Interviewer: An arginine stands out on one strand of this target, a biotin carboxylase from Micrococcales. Facing it is a 76-residue minibinder.

Target: MSISQDDVHFTGHAIECRINAEDPSHNFFPSPGTIRSLDWPSGEGIRVDTGVEAGSVVSPYYDSLLAKLAVHAADRDAAIAATLAALEATHIEGVKTTVPVHLALLARPEFAEVSHHSKFIETAADLMGAK

Starting binder: GSRRRRRFRRLLREFEEFLKRRFPGFKVFFFFFGGTPVFTPFIVEAPADDINNPEFDELDQILDQFERYMRRFLRQ

The predicted pose of the binder on its target:
């Protein structure tokens, strides 16, 4: 129980992105509708936990979570690169999603420089290309 | 900023401090967007041996609960 995190060693790094049916260009309002087509990424080090498929109806009355995309790689830089690649391979039609937000955020140098703590990141219009 | 935006940010900061104590190896990224508080996507990351890390599963359950709580808060 008393083991310090400083004493724990791991052989890699994992990143999880929570993908929502929300419209980033309209203040992340829910984007309900029918998912017309859906391709999740796959491969070594990739896990997608999802309850939706093509044809699923996204309700305006419940939370908008579509999937949790988890990516593992040999180190943090590799995990960021692999997550960007997995997000680029993600294809969703019929609803707006937060996939473009994850792509923009993970590509920022500020994200790569974070090393120590949980972070609250203020929104910036330039992340969404909207303003 | 509105008083509501300040309360929302304070709640997120308190939750961030909780996560730091409970899951000290994890980084959790929250977003705040627009003039009204909206609940934005999380990114979670940590050192890990593989993608089947049970601490990710535990954290996922906590984040699911927090997200539901925050959405109710924002609807008030």
């Amino acid at each position: 129980m008393s083991i310090s995190q400083d004493d724990v060693h791991f052989t890699g790094h994992a990143i999880e992105c929570r993908i929502n049916a929300e419209d980033p260009s309209h203040n992340f309002f829910p984007s309900p509708g029918t998912i017309r087509s859906l391709d999740w990424p796959s491969g070594e080090g990739i896990r997608v936990d999802t309850g939706v498929e093509a044809g699923s109806v996204v309700s305006p009355y419940y939370d908008s979570l579509l999937a949790k995309l988890a990516v593992h790689a040999a180190d943090r830089d590799a995990a960021i690169a692999a997550t960007l690649a997995a997000l680029e391979a993600t294809h969703i039609e019929g609803v707006k999603t937060t996939v473009p937000v994850h792509l923009a955020l993970l590509a920022r140098p500020e994200f790569a420089e974070v090393s120590h703590h949980s972070k609250f990141i203020e929104t910036a219009a330039d992340l969404m290309g909207a303003k | 900023g509105s008083r509501r935006r300040r309360r929302f940010r304070r709640l997120l900061r308190e939750f961030e401090e909780f996560l730091k104590r409970r899951f000290p190896g994890f980084k959790v990224f929250f977003f705040f967007f627009g003039g009204t508080p909206v609940f934005t996507p999380f990114i979670v990351e940590a050192p890990a041996d593989d993608i089947n890390n049970p601490e990710f599963d535990e954290l996922d359950q906590i984040l699911d609960q927090f997200e539901r709580y925050m959405r109710r808060f924002l609807r008030q």

How do they meet?

Designer: That arginine, target Arg18, pairs its backbone with the binder's second strand and forms salt bridges with the binder's second helix. The binder's first strand runs along target Lys119 to Thr123. All structures and binding changes here are computed predictions, not measurements.

Interviewer: The starting binder is our working design, and every mutation is on the binder. What does Asp64Tyr do?

Designer: Asp64, in the second helix, forms salt bridges with target Arg18 and Lys68. The swap is predicted to be tolerated, but brings no gain and isn't kept. Tyrosine only grazes target Arg18 and Asp63, so those bridges seem dispensable here.

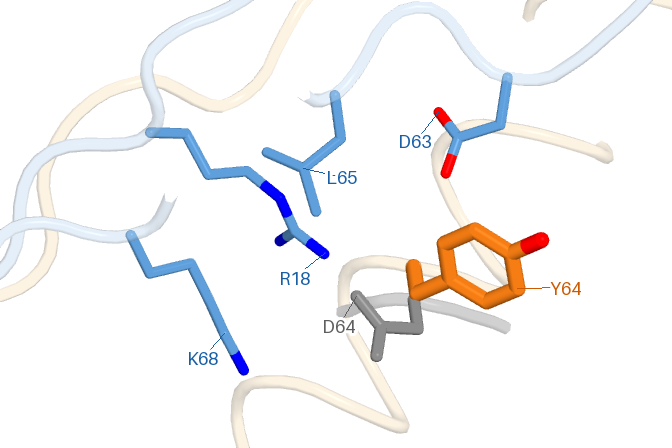
Asp64Tyr near target Arg18, Asp63 and Lys68, with the old side chain gray, the new one orange and target residues blue. Each close-up shows one of several predicted models, with close polar atoms joined by dashes; the text counts only contacts that most of the models share.

Interviewer: And Phe26Gln, Phe29Ile and Phe32Tyr together?

Designer: Loop residue Phe26 hydrogen-bonds through its backbone to target Ser118. On the first strand, Phe29 touches target Phe111, Val114 and Lys119, and Phe32 pairs with target Thr123. Predicted affinity is lower. Both backbone links vanish and Ile29 lies against target Leu105 and Phe111, suggesting a shifted strand.

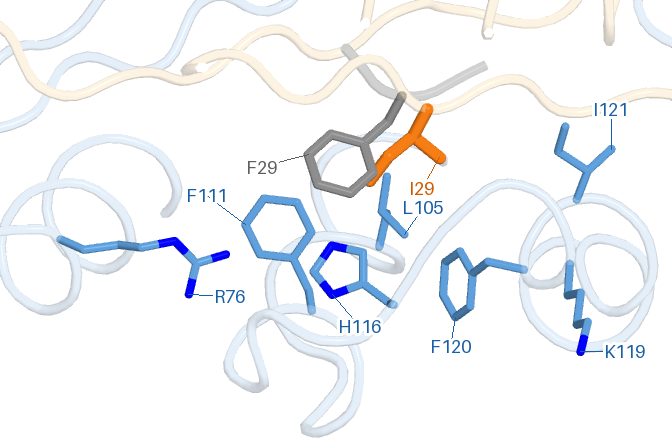
Phe29Ile among target Leu105, Phe111 and Lys119.

Interviewer: What about Lys20Arg?

Designer: Lys20, in the first helix, rests against target His117. Predicted affinity is about the same, so lysine stays. Arginine finds no lasting partner, which suggests that contact matters little.

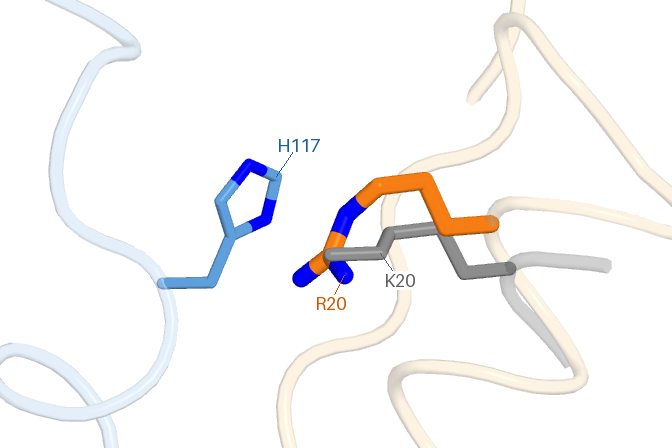
Lys20Arg with target His117.

Interviewer: How do Phe33Tyr and Leu63Glu fare?

Designer: Loop residue Phe33 touches target Asn27, Phe28 and Met128, while helical Leu63 brushes target Arg18. The pair is predicted to diminish binding. Tyr33 meets target Phe28 and Ala124, and Glu63 remains marginal. The contacts offer no clear cause.

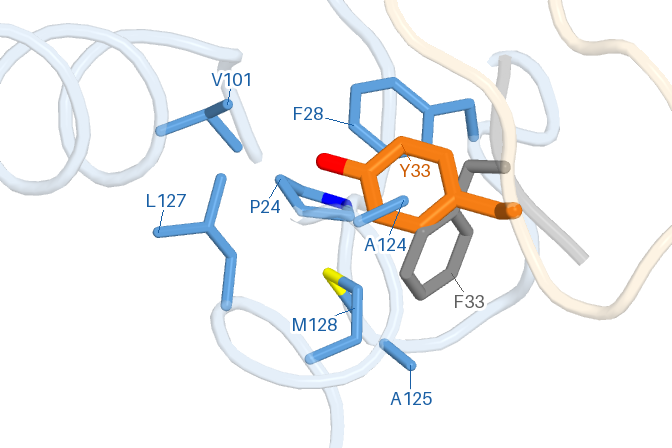
Phe33Tyr near target Phe28, Ala124 and Met128.

Interviewer: Take Arg9Phe, Ile51Leu and Asn52Thr.

Designer: Arg9, in the first helix, has no stable target partner. In the loop after the second strand, Ile51 nestles against target Ile46, Arg47 and Ala70 to His72, and Asn52 hydrogen-bonds to that arginine. Binding is expected to be similar, and none is kept. Leu51 retains those neighbours and adds a backbone bond to target Arg47, perhaps offsetting the bond Thr52 loses.

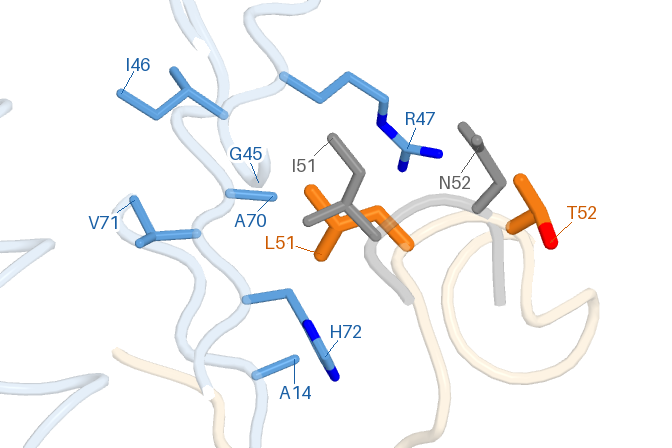
Ile51Leu and Asn52Thr beside target Ile46, Arg47 and His72.

Interviewer: What happens with Ala46Pro?

Designer: Ala46, on the second strand, bonds through its backbone to target His13 and Ala14. Proline is predicted to be damaging. It touches target Ala14 but makes neither bond. Proline lacks an amide hydrogen and restricts the backbone, which probably disrupts the pairing.

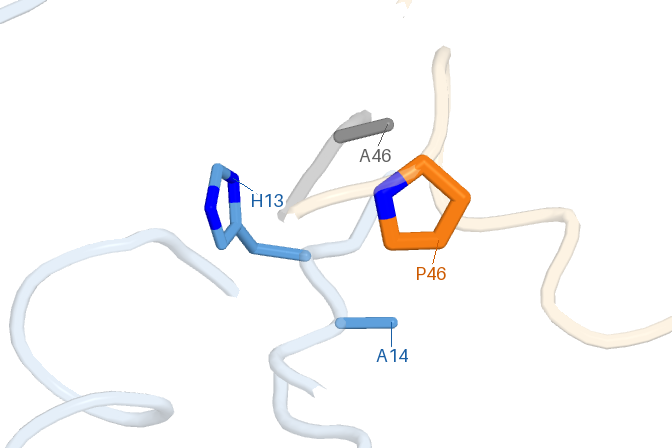
Ala46Pro opposite target His13 and Ala14.

Interviewer: And Phe39Trp with Glu45Gln, on the same strand?

Designer: Phe39 has no regular contact, whereas Glu45 hydrogen-bonds to target His13, touches target Ile15 and forms a salt bridge with target Arg76. This variant is expected to be a weaker binder. Trp39 skims target Glu22, and Gln45 retains only the isoleucine contact. Losing the charge is a plausible cause, though it isn't isolated.

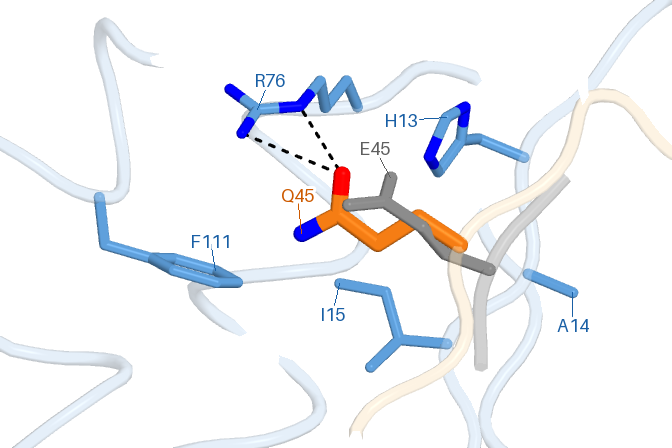
Glu45Gln near target His13, Ile15 and Arg76.

Interviewer: What of Pro24Asn, Phe33Trp and Asn52Ile?

Designer: All sit in loops: Pro24 grazes target Gln5, Phe33 lies by target Phe28, and Asn52 bonds to target Arg47. Together they lower predicted affinity. Trp33 reaches target Phe28, Ala124 and Ala125, while the others disengage. Added bulk or the missing hydrogen bond could be responsible.

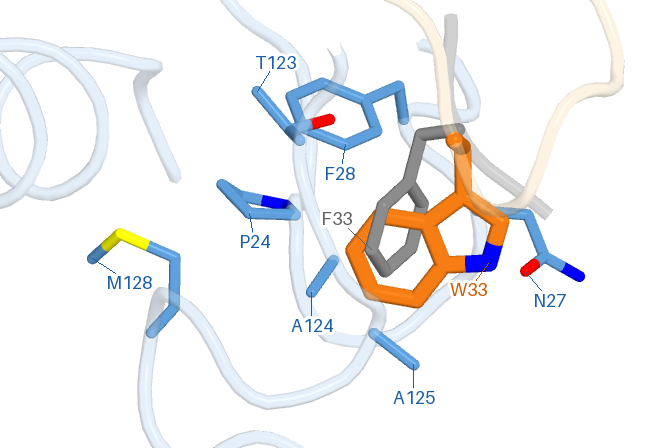
Phe33Trp among target Phe28, Ala124 and Ala125.

Interviewer: How about Glu16Tyr with Ala48Leu?

Designer: The binder's Glu16, in its first helix, touches target Ser118. Ala48 ends the second strand, its backbone bonded to target Gly12 and His72. The pair is predicted to be tolerated, without being adopted. Tyr16 loses contact, while Leu48 touches target Ala14 and preserves the backbone bonds, which may be what counts.

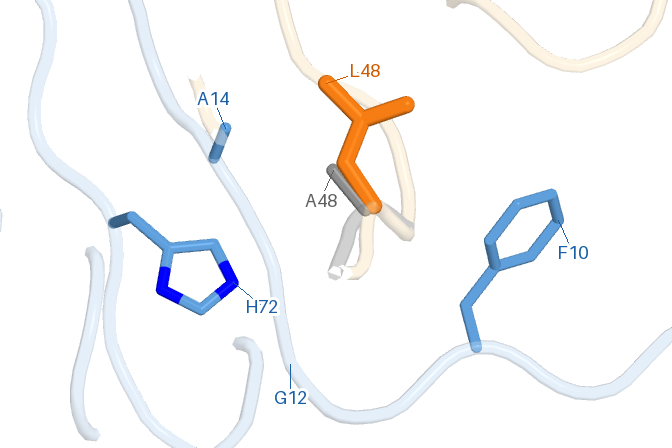
Ala48Leu near target Gly12, Ala14 and His72.

Interviewer: And Ala48Leu with Phe56Thr?

Designer: Ala48 has those same bonds, and Phe56, in the second helix, covers target Ala14 and Glu16. Here predicted affinity is lower. Leu48 behaves as before, but Thr56 loses hold of the target. Since leucine was tolerated in the previous round, the missing ring is the likelier cause.

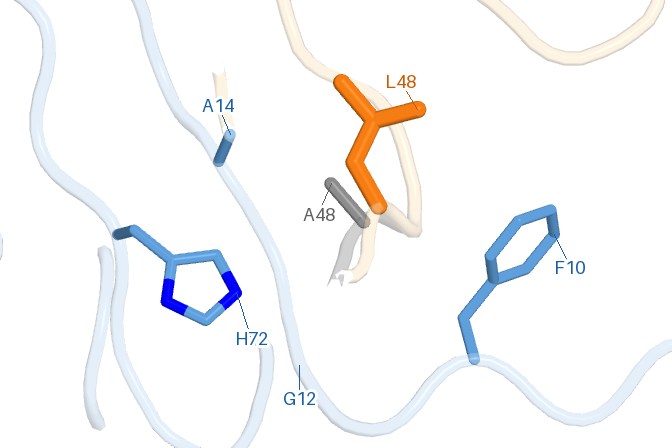
Ala48Leu with target Phe10, Gly12, Ala14 and His72.

Interviewer: What do Phe30Trp and Phe32Ser do?

Designer: On the first strand, Phe30 pairs with target Lys119 and Ile121 and leans on target Phe120, while Phe32 pairs with target Thr123. The combination is predicted to boost binding and becomes the working design. Trp30 adds contact with target Ser118, and Ser32 now pairs with target Ile121. Binder Phe42 also settles against target Thr98, Val101 and His102. A broader repacking may explain the gain, with neither mutation separately credited.

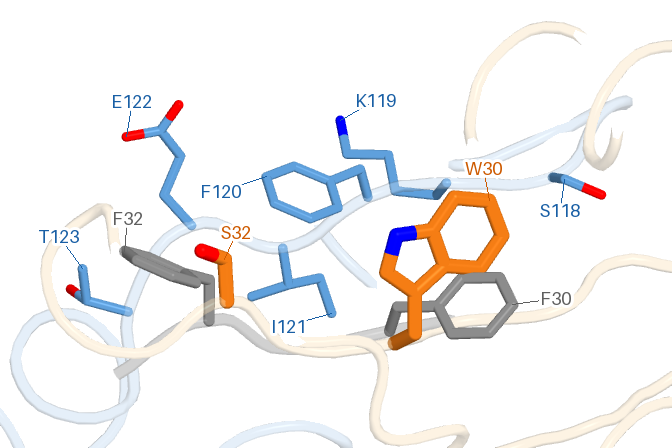
Phe30Trp and Phe32Ser along target Ser118 to Thr123.

Interviewer: What about Phe42Glu?

Designer: Phe42, on the second strand, pairs with target Arg18, its ring against target Thr98, Val101, His102 and Leu105. Glutamate is predicted to be damaging. It keeps the pairing and hydrogen-bonds to target Asn20, but leaves that largely nonpolar patch and approaches target Glu22. Lost packing and charge repulsion probably both contribute.

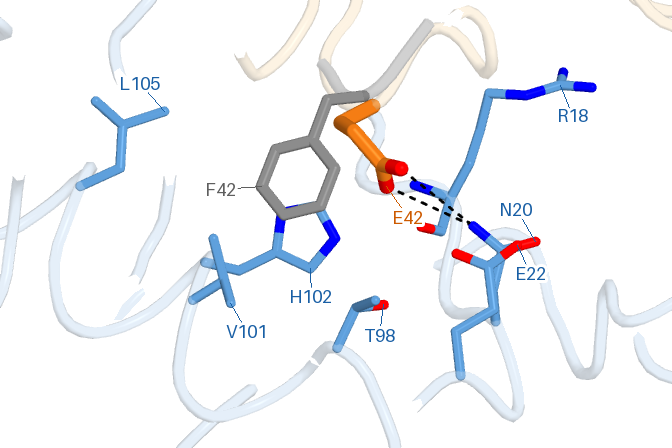
Phe42Glu near target Asn20, Glu22 and Val101.

Interviewer: And Phe42Leu?

Designer: It replaces the same ring on the same patch. Predicted affinity is higher, so leucine joins the working design. It holds the backbone pairing and touches target Thr98 and His102. A smaller hydrophobic side chain may fit more comfortably, though the contacts alone don't explain the gain.

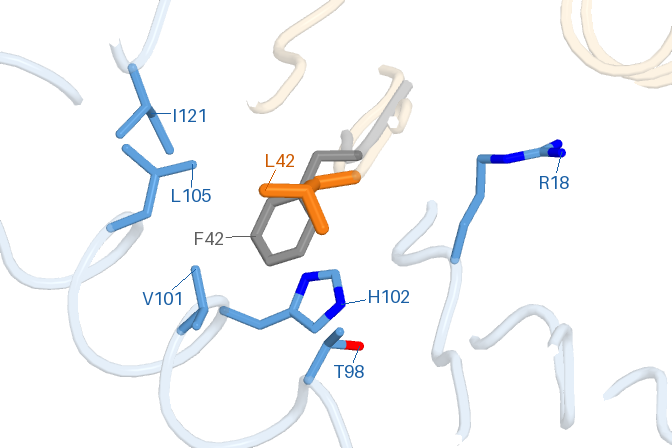
Phe42Leu beside target Arg18, Thr98 and His102.

Interviewer: How does Glu16Ser with Pro47Ala fare?

Designer: Binder Glu16 now hydrogen-bonds to target His117, and Pro47, on the second strand, rests on target Phe10. The result is expected to be a weaker binder. Ser16 trades that bond for contact with target Phe120, while Ala47 still meets target Phe10. The lost bond or a looser backbone might be to blame.

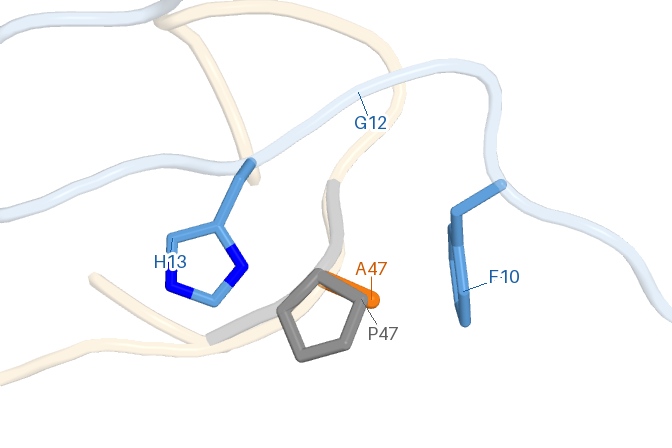
Pro47Ala near target Phe10, Gly12 and His13.

Interviewer: What does Leu42Gln do?

Designer: Leu42 sits against target Thr98 and His102. Glutamine is predicted to diminish binding. The backbone pairing survives but the side-chain packing goes, suggesting that this position needs hydrophobic character as well as suitable size.

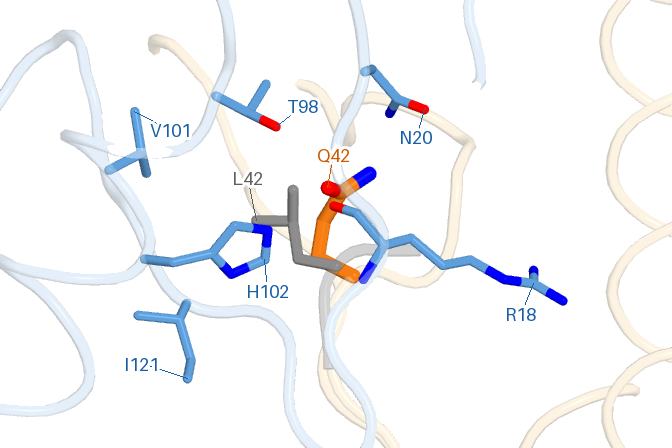
Leu42Gln among target Arg18, Thr98 and His102.

Interviewer: Consider Pro41Ile, Asp49Arg and Asp60Asn.

Designer: Pro41, on the second strand, touches target Arg18. Loop residue Asp49 engages target Phe10, Thr11 and His72. Helical Asp60 bridges to target Arg18 and Lys68 but sits near the target's negative Glu16. The set is predicted to be advantageous and is carried forward. Ile41 keeps its neighbour, Arg49 retains only a backbone bond to target His72, and Asn60 hydrogen-bonds to target Glu16 and Arg18. Relieved repulsion is a reasonable explanation, but no mutation is isolated.

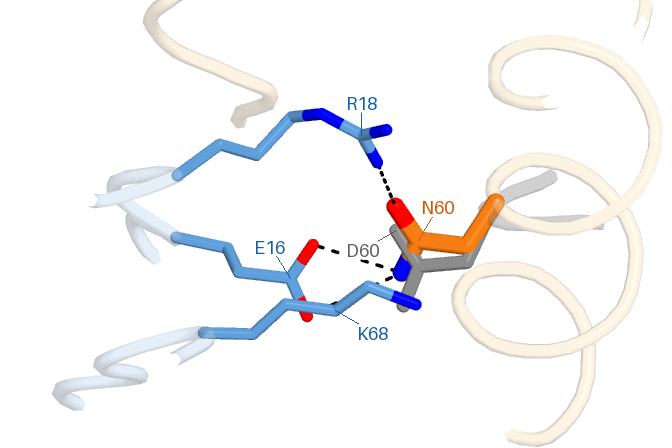
Asp60Asn facing target Glu16, Arg18 and Lys68.

Interviewer: And Phe33Asp?

Designer: Phe33 now touches just target Asn27. Predicted affinity is essentially unchanged, so phenylalanine stays. Aspartate makes no persistent contact, implying that the ring contributes little in this design.

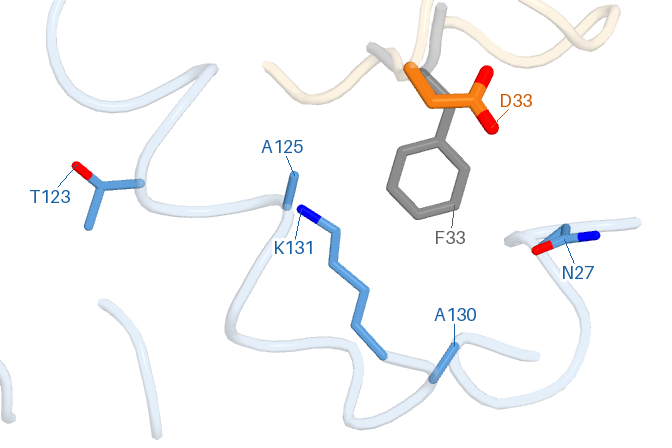
Phe33Asp near target Asn27, Thr123 and Ala125.

Interviewer: What about Val28Ile, Glu45Asp and Asp64Tyr?

Designer: Val28, on the first strand, brushes target Ser118 to Phe120. Glu45 engages target His13, Ile15 and Arg76, and Asp64 bridges to target Arg18 and Lys68. Predicted affinity is far lower. Ile28 gains backbone bonds to target His117 and Lys119, the shorter Asp45 keeps its polar partners but loses target Ile15, and Tyr64 gives up its bridges. Asp64Tyr was tolerated earlier, but might cost more with binder position 60 now neutral. The cause remains uncertain.

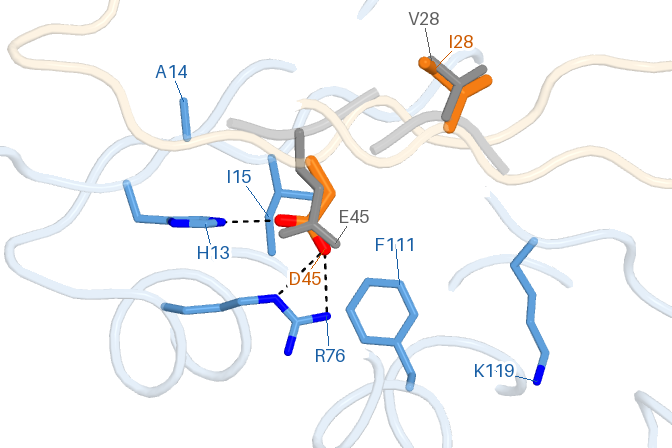
Glu45Asp and Val28Ile with target His13, Ile15, Arg76 and Lys119.

Interviewer: Which design comes out best overall?

Designer: The one carrying Phe30Trp, Phe32Ser, Pro41Ile, Phe42Leu, Asp49Arg and Asp60Asn. It is expected to be a much stronger binder than the start, and its interface is modelled with confidence.

Final binder: GSRRRRRFRRLLREFEEFLKRRFPGFKVFWFSFGGTPVFTILIVEAPARDINNPEFDELNQILDQFERYMRRFLRQ

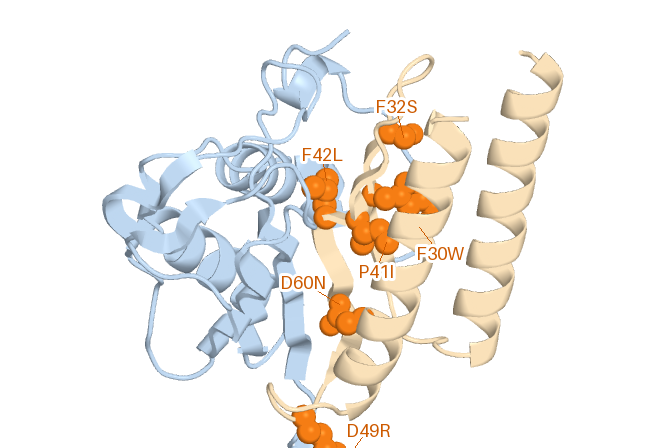
The final complex, with the target pale blue, the binder pale orange and side chains that differ from the start as orange spheres.

Interviewer: So what does this target want from a binder?

Designer: The predictions favor a strand, binder positions 42 to 48, paired along target Gly12 to Arg18, with no proline at 46. They prefer hydrophobic leucine at 42 to phenylalanine, and disfavor glutamate or glutamine there. Binder Ile43 and Ile51 supply further nonpolar packing, while Trp30 with Ser32 suits the other strand.

Evidence from combined mutations supports keeping binder Glu45, whose length and charge reach target Ile15 and Arg76, and binder Phe56 over target Ala14. It also cautions against changing binder positions 26, 29 and 32 together. Around target Arg18, the favored design matches a surface of mixed charge: acids at binder positions 64 and 67, and a neutral amide at 60, where the target's own Glu16 lies close.